Engineer: The target is a tail assembly chaperone E/41/14-like protein from Comamonadaceae: MSTSTATPSAVPSADVTADSTPAAELHPNTVVLDFPVMRGTETIKSVTLRKPNAGALRGIKLTELLQMDVGSLQLLLPRVTTPTLLRHEVEGLDPADLTALGTELVSFFVRRSIREEFQTT

The starting antibody Fv, numbered sequentially along each chain, is: VH: QVQLVQSGAEVKKPGASVKVSCKASGYTFTDYFINWMRQAPGQGLEWMGWINFDDGETTYADKFQGRVTFTLDTSISTAYMELSRLRSDDTAVYYCARGLPALPQPEGILIIWGQGTLVTVSS VL: DVVMTQSPLSLPVTLGQPASISCRSSQSREHIYQAGSLHWYLQKPGQSPQLLIYLIRVRFSGVPDRFSGSGSGTDFTLKISRVEAEDVGVYYCMQAIGGLLTFGQGTKLEIK

Computed backbone of the complex, before any changes:
Amino acid sequence: MSTSTATPSAVPSADVTADSTPAAELHPNTVVLDFPVMRGTETIKSVTLRKPNAGALRGIKLTELLQMDVGSLQLLLPRVTTPTLLRHEVEGLDPADLTALGTELVSFFVRRSIREEFQTT
Amino acid sequence: QVQLVQSGAEVKKPGASVKVSCKASGYTFTDYFINWMRQAPGQGLEWMGWINFDDGETTYADKFQGRVTFTLDTSISTAYMELSRLRSDDTAVYYCARGLPALPQPEGILIIWGQGTLVTVSS
Amino acid sequence: DVVMTQSPLSLPVTLGQPASISCRSSQSREHIYQAGSLHWYLQKPGQSPQLLIYLIRVRFSGVPDRFSGSGSGTDFTLKISRVEAEDVGVYYCMQAIGGLLTFGQGTKLEIK
Repeated sequence: MSTSTATPSAVPSADVTADSTPAAELHPNTVVLDFPVMRGTETIKSVTLRKPNAGALRGIKLTELLQMDVGSLQLLLPRVTTPTLLRHEVEGLDPADLTALGTELVSFFVRRSIREEFQTT
Repeated sequence: QVQLVQSGAEVKKPGASVKVSCKASGYTFTDYFINWMRQAPGQGLEWMGWINFDDGETTYADKFQGRVTFTLDTSISTAYMELSRLRSDDTAVYYCARGLPALPQPEGILIIWGQGTLVTVSS
Repeated sequence: DVVMTQSPLSLPVTLGQPASISCRSSQSREHIYQAGSLHWYLQKPGQSPQLLIYLIRVRFSGVPDRFSGSGSGTDFTLKISRVEAEDVGVYYCMQAIGGLLTFGQGTKLEIK
């Protein structure tokens, strides 16, 4: 019934769409939020994570972070997100988005462990 | 490099036991979890449990509780899976796999897999 | 006990076309870290399984970028943007919760 007439591209590429930009294509370590963060009239649709350094981990136990402890994530995310997520915005994240951000954070440590395993070989 | 090499195929009668070995080569067999899986012909993967090389702690999937035993011989970097009271539906390829060291719990990130050991149970 | 349900179980695909496999966990999403321990494995014909994607979306070393993982809550998806002949095999999702590992039933991808 309804037809999409919003596809103006004349390029013969069935694989390309205007709004199919996965997080990996935008910037490494970027999470596209399922439920964008509303900041007044502005909308944060994706967040890029930086690798935490020792200072960012202050007050955070690594074992708790690796278990996806919500308190640990709430402390860490404001320190390592671009755009910076504020405390109340992290507290209001949908659980699916919190999980996505958390798994990206955990991946920094897993990737390092994989690298250390093969480098020591 | 690092490999997990399993013992060869076995043919067993119902009621017998089988012991499959999984030998690590290339490095010291420490600070890892060894997971055991099986796959019946034409079927999917089924997790059987794990053993922690650091302290020998084990966890067995409920289905195998009471019939499976995981053991270690760290002097030869080898893990063992013994399944007792075999039935014909225990016919499967048995795999060992290891994950990453230093994670607080087994995370299911299984990077190195053995080649598999076919166990056939028939009368 | 966690049950992982994959769909479809059989996936015939024309070379060069996209493929999508879904995986649903019976686990409650109130355990955030447990939901994130969701991984994908590929078992090519005659081979042992190999890790493809870990922690929902992170590609393992050497895995082509035509593979991507996503998911939220209890629903997870593996996508292949353009299927190649080497992608033939059985795909398994697996979730690790409380130290217990549960595989999905497998999705057999084959070329039409």

Analyst: All structures and binding outcomes here are computed predictions, not measurements.

Engineer: What happens with VH Leu103 to Val in CDR-H3, together with VL Tyr54 to Arg in the framework?

Analyst: Predicted affinity is lower than for the start, which remains the running best. VH Leu103 has no consistent contact, but VL Tyr54 rests against target Val110 and Ile114. The mutant has no reliable placement. Putting a charge on that hydrophobic patch is a plausible cause, though the changes are not separated.

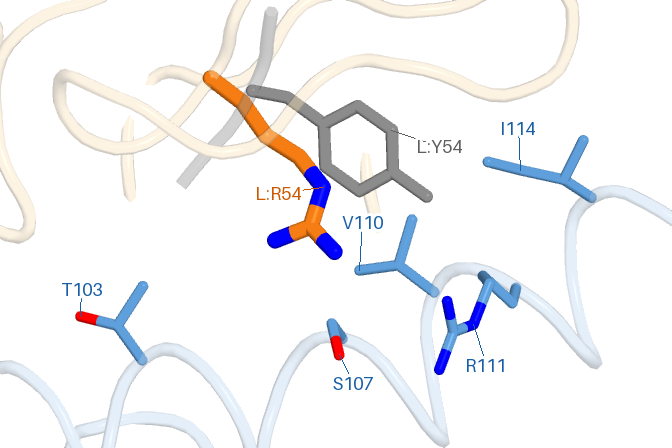
VL Tyr54 to Arg near target Val110 and Ile114, with the old side chain gray, the new one orange and target residues blue. In every panel, a dashed line is a polar contact in that particular model; the text follows the consensus of the predictions, so the two can differ.

Engineer: And VL Arg57 to Trp, in CDR-L2?

Analyst: It comes out behind in the prediction. The arginine only grazes target Ala100, yet with tryptophan the binding position is uncertain. So faint a contact does not explain the loss.

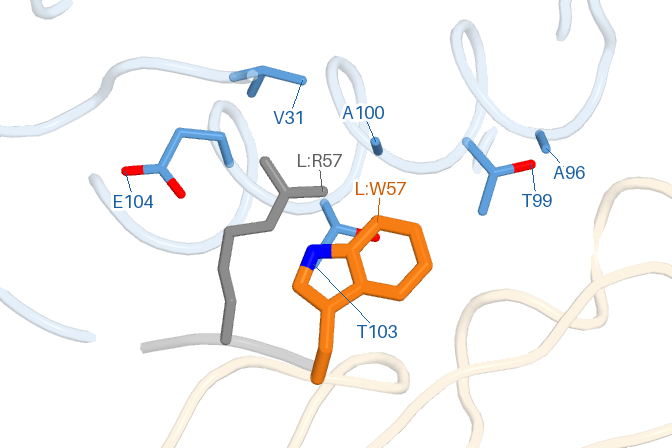
VL Arg57 to Trp near target Ala100, Thr103 and Glu104.

Engineer: What about VH Ile109 to His in CDR-H3, with VL Arg29 to Glu in CDR-L1?

Analyst: This mutant is expected to be a weaker binder, and its pose is unresolved. VH Ile109 lies against target Val110, while VL Arg29 has no stable partner. A more polar histidine may suit the valine poorly, but either change could be responsible.

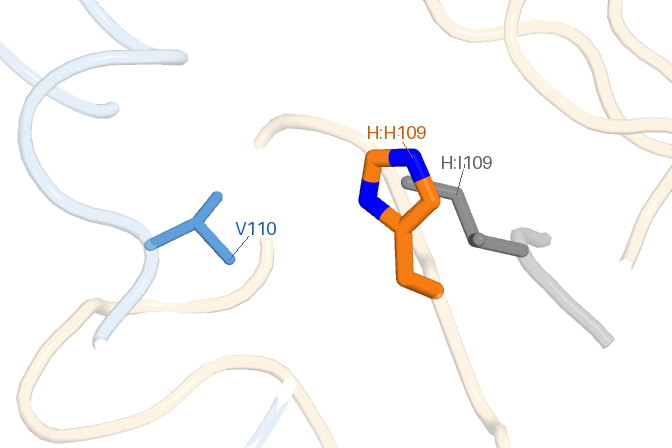
VH Ile109 to His beside target Val110.

Engineer: How does VL Tyr54 to Val fare alone?

Analyst: Predicted affinity is lower, with no dependable pose. Valine is hydrophobic, but probably too short to cover target Val110 and Ile114 as the ring does.

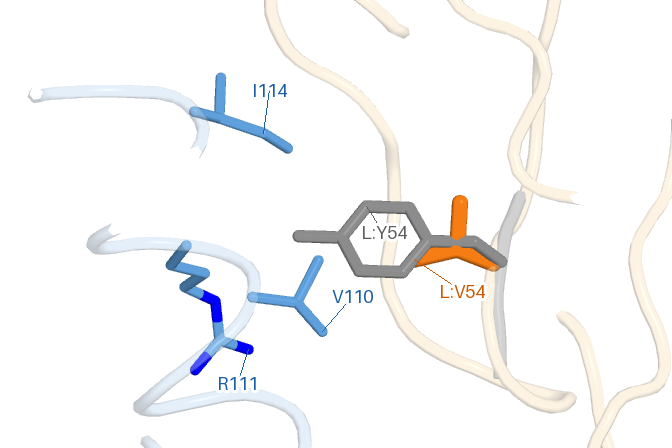
VL Tyr54 to Val near target Val110, Arg111 and Ile114.

Engineer: And VH Arg98 to Tyr, in CDR-H3?

Analyst: It falls behind in the prediction. Arginine forms a salt bridge with target Glu117, which neutral tyrosine cannot replace. That may be why the mutant's placement is doubtful.

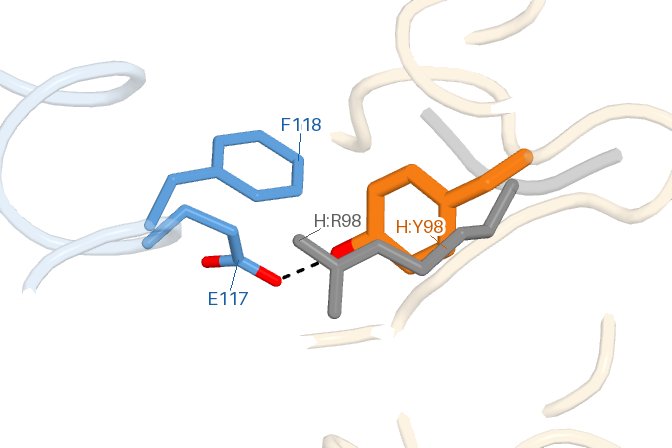
VH Arg98 to Tyr near target Glu117 and Phe118.

Engineer: Suppose VL Tyr33 to His, in CDR-L1, accompanies VL Arg57 to Trp?

Analyst: A weaker binder is expected, with no clear docking position. The original residues only brush target Met68 and Ala100, respectively, which explains little. The tryptophan is also unfavorable alone, so histidine's effect is unknown.

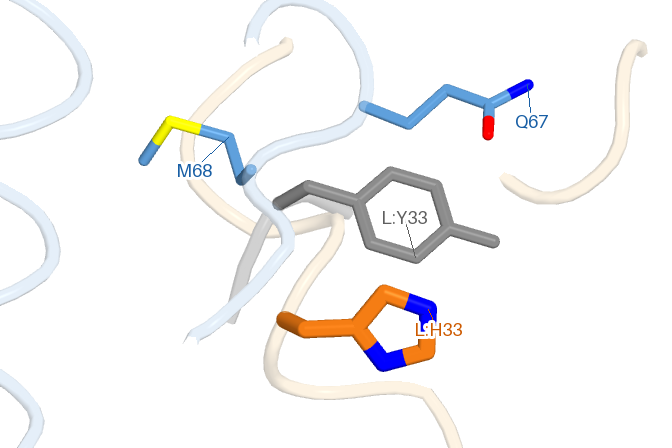
VL Tyr33 to His near target Gln67 and Met68.

Engineer: What does VL Arg29 to Gln do?

Analyst: It lowers predicted affinity and leaves the pose uncertain. The arginine has no lasting target contact, so the interface offers no explanation.

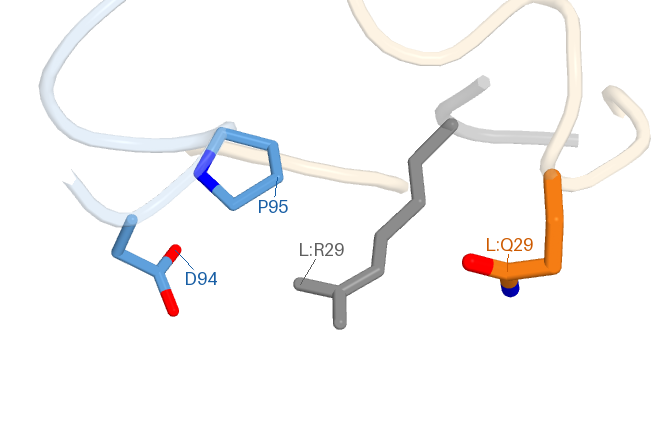
VL Arg29 to Gln near target Asp94 and Pro95.

Engineer: How about VL Tyr54 to Trp with its CDR-L2 neighbor, VL Leu55 to Arg?

Analyst: The pair comes out behind in the prediction, without a trustworthy pose. The tyrosine covers target Val110 and Ile114, and the leucine meets target Val106 and Ser107. Added bulk or charge could disrupt that packing.

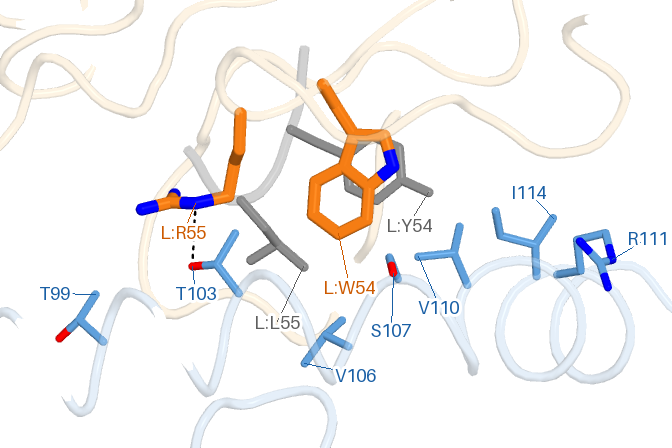
VL Tyr54 to Trp and VL Leu55 to Arg near target Val106, Ser107, Val110 and Ile114.

Engineer: And VH Arg98 to Gln, with VL Ala35 to His in CDR-L1?

Analyst: Predicted affinity is lower, so the start is still the running best. The mutant cannot be placed reliably. VL Ala35 has no regular partner, whereas glutamine, like tyrosine, removes the charge that pairs with target Glu117. That is a likely contributor, though not isolated here.

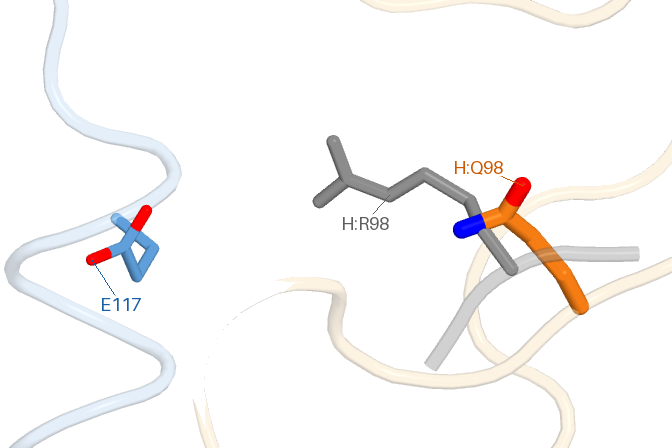
VH Arg98 to Gln beside target Glu117.

Engineer: What about VL Tyr33 to Leu, with VL Val58 to Tyr in CDR-L2?

Analyst: This mutant comes out far ahead in the prediction and becomes the running best. Both old residues only skim the target. Now VL Leu33 nestles against target Val70, Leu98 and Thr99, while VL Tyr58 hydrogen-bonds to target Glu104 and leans on Ser107. VL Arg57 also gains a salt bridge to target Glu104, although VH Tyr32 loses target Glu117 and VH Ile111 loses target Ile114. Leucine seems suited to a largely hydrophobic patch and tyrosine to a polar one, but neither earns the credit alone.

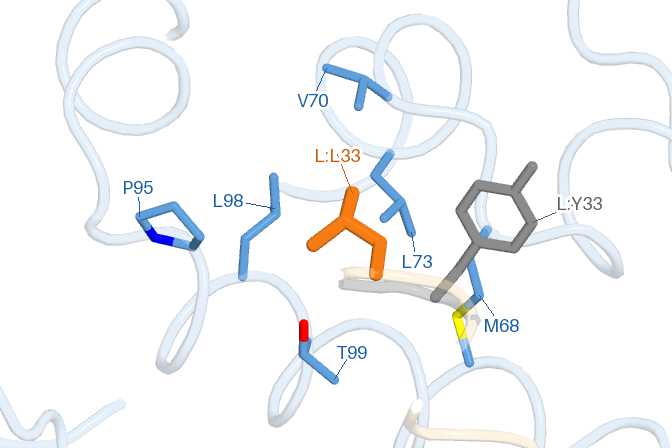
VL Tyr33 to Leu near target Met68, Val70, Leu98 and Thr99.

Engineer: On that background, what does VL Arg57 to Ser do?

Analyst: It is expected to be a weaker binder. Arginine now hydrogen-bonds to target Thr103 besides pairing with Glu104. Serine keeps neither contact, presumably because it is short and uncharged.

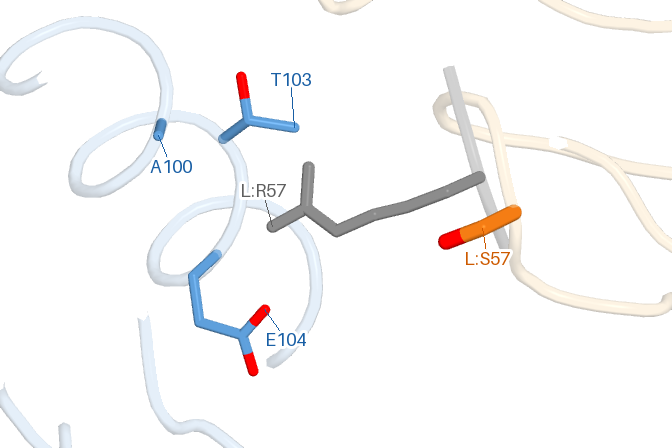
VL Arg57 to Ser near target Ala100, Thr103 and Glu104.

Engineer: And VL Arg57 to Tyr?

Analyst: Predicted affinity is lower here too. Tyrosine touches target Ser9, and VH Ile111 picks up target Glu117, but these apparently cannot repay the lost bonds to target Thr103 and Glu104.

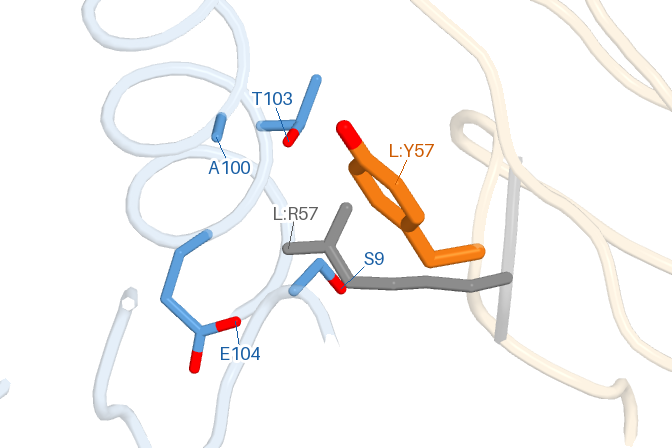
VL Arg57 to Tyr near target Ser9, Thr103 and Glu104.

Engineer: What happens with VH Pro104 to Phe, in CDR-H3?

Analyst: Predicted affinity is higher, and the change joins the running best. Proline sits against target Thr63 and Leu66. With phenylalanine the pose shifts, and the ring reaches target Leu66, Phe109, Val110 and Ser113, probably burying more hydrophobic surface. VH Arg98 and VH Ile112 gain target Phe118, and VH Ile111 regains target Ile114 as VH Leu100 loses it.

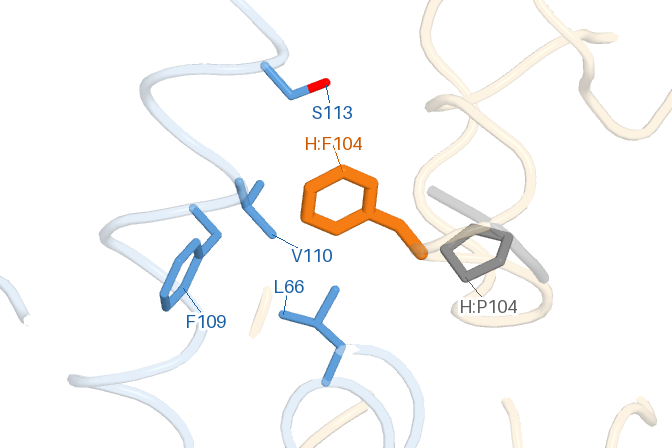
VH Pro104 to Phe near target Leu66, Phe109, Val110 and Ser113.

Engineer: How about VH Ile111 to Asp in CDR-H3, with VL Tyr54 to Phe?

Analyst: That mutant lands far behind in the prediction, with its placement unresolved. The isoleucine contacts target Ile114 and Phe118, and the tyrosine target Val110 and Ile114. A carboxylate among hydrophobic groups looks more disruptive than a missing hydroxyl, but every mutant replacing VL Tyr54 has lost ground, so both may matter.

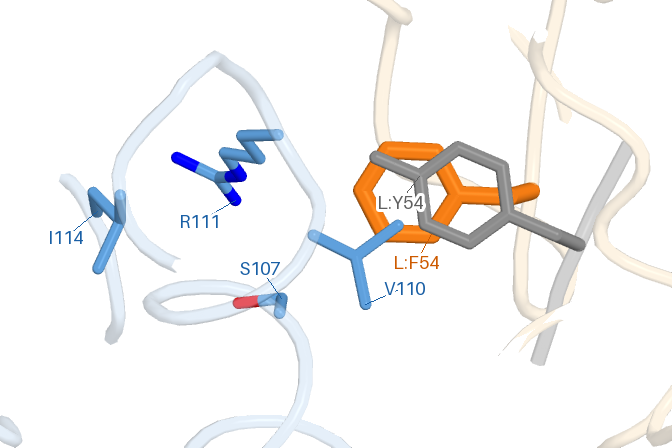
VL Tyr54 to Phe near target Ser107, Val110, Arg111 and Ile114.

Engineer: And VH Glu107 to Leu, in CDR-H3?

Analyst: It is expected to be a much stronger binder and becomes the running best. Glutamate hardly reaches target Leu66 and Gln67, whereas leucine settles against target Val106. Trading a charge for a hydrocarbon likely suits these nonpolar surroundings. VH Pro106 now meets target Gln67, whose backbone hydrogen-bonds with VL Gln34. VH Leu100 takes target Ile114 back from VH Ile111, while VH Arg98 loses target Phe118 and VH Pro101 loses target Glu117.

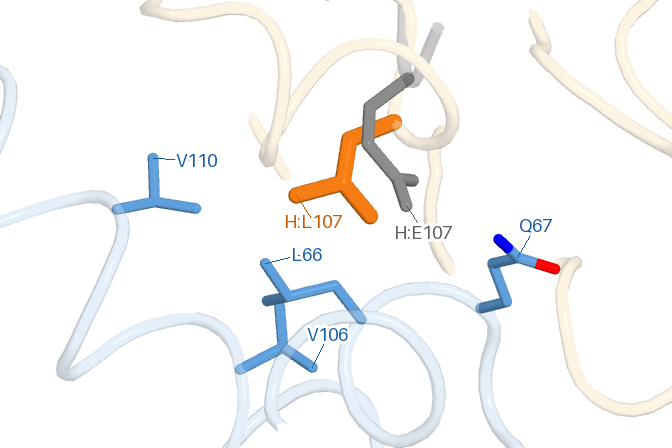
VH Glu107 to Leu near target Leu66, Gln67, Val106 and Val110.

Engineer: What does VL Leu33 to Tyr do now?

Analyst: Predicted affinity is about the same, and leucine stays. Both side chains contact target Val70 and Leu98, with tyrosine exchanging Thr99 for Pro95. The patch seems to accept either, which hints that VL Tyr58 mattered more in the earlier pair, though the background has changed.

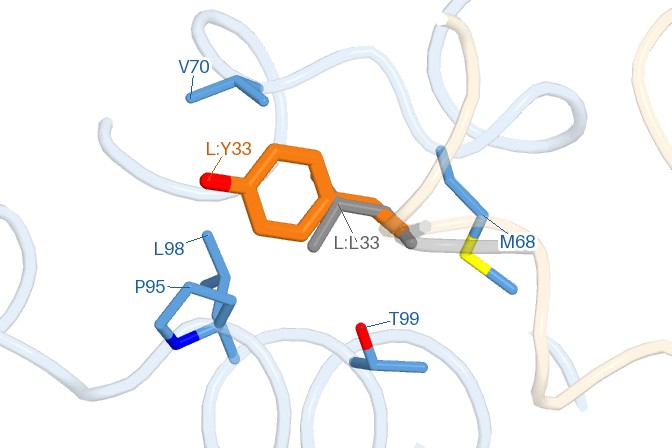
VL Leu33 to Tyr near target Val70, Pro95, Leu98 and Thr99.

Engineer: And VL Ala35 to Ser with VL Arg57 to Ser?

Analyst: The mutant comes out roughly level in the prediction, so neither change is kept. VL position 35 just brushes target Thr99 either way, and the salt bridge to target Glu104 disappears. VH Leu100 gains target Ser113 and VL Ile32 gains target Ala96, while VL Leu33 loses target Val70 and VL Leu55 loses target Thr103. Since VL Arg57 to Ser was unfavorable earlier, the newer CDR-H3 packing or the second serine may compensate.

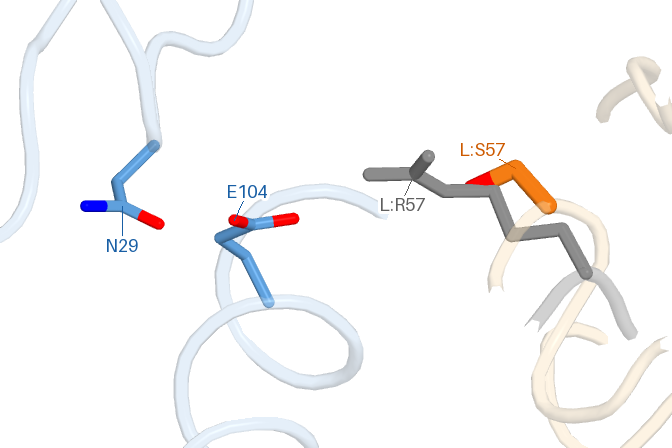
VL Arg57 to Ser near target Asn29 and Glu104.

Engineer: Which design is best overall?

Analyst: The one combining VH Pro104 to Phe, VH Glu107 to Leu, VL Tyr33 to Leu and VL Val58 to Tyr. Its predicted affinity is far higher than the start's, and its interface is modelled with confidence. Its sequence is: VH: QVQLVQSGAEVKKPGASVKVSCKASGYTFTDYFINWMRQAPGQGLEWMGWINFDDGETTYADKFQGRVTFTLDTSISTAYMELSRLRSDDTAVYYCARGLPALFQPLGILIIWGQGTLVTVSS VL: DVVMTQSPLSLPVTLGQPASISCRSSQSREHILQAGSLHWYLQKPGQSPQLLIYLIRYRFSGVPDRFSGSGSGTDFTLKISRVEAEDVGVYYCMQAIGGLLTFGQGTKLEIK

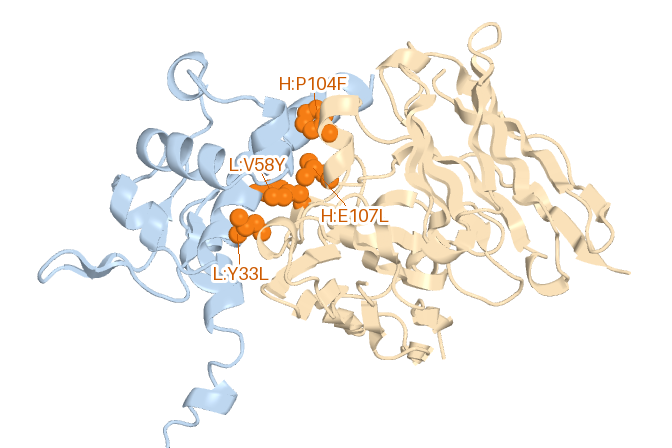
The whole final complex, with the target pale blue, the binder pale orange and side chains that differ from the start as orange spheres.

Engineer: What does this target want from a binder?

Analyst: The predictions favor hydrophobic coverage of the target's helical residues Leu66, Val106, Phe109, Val110, Ile114 and Phe118. The clearest support is for an aromatic ring at VH 104 and leucine at VH 107. VH Ile109, VH Ile111, VL Tyr54 and VL Leu55 extend that packing, and VL 33 can be leucine or tyrosine.

Around this core, they favor partners for the target's glutamates: VH Arg98 for Glu117, and VL Tyr58 and VL Arg57 for Glu104, though that last arginine appears dispensable in one background. They disfavor replacing VL Tyr54, removing the charge at VH 98 and, on the evidence of paired changes only, putting polar or charged side chains at VH 109, VH 111 or VL 55.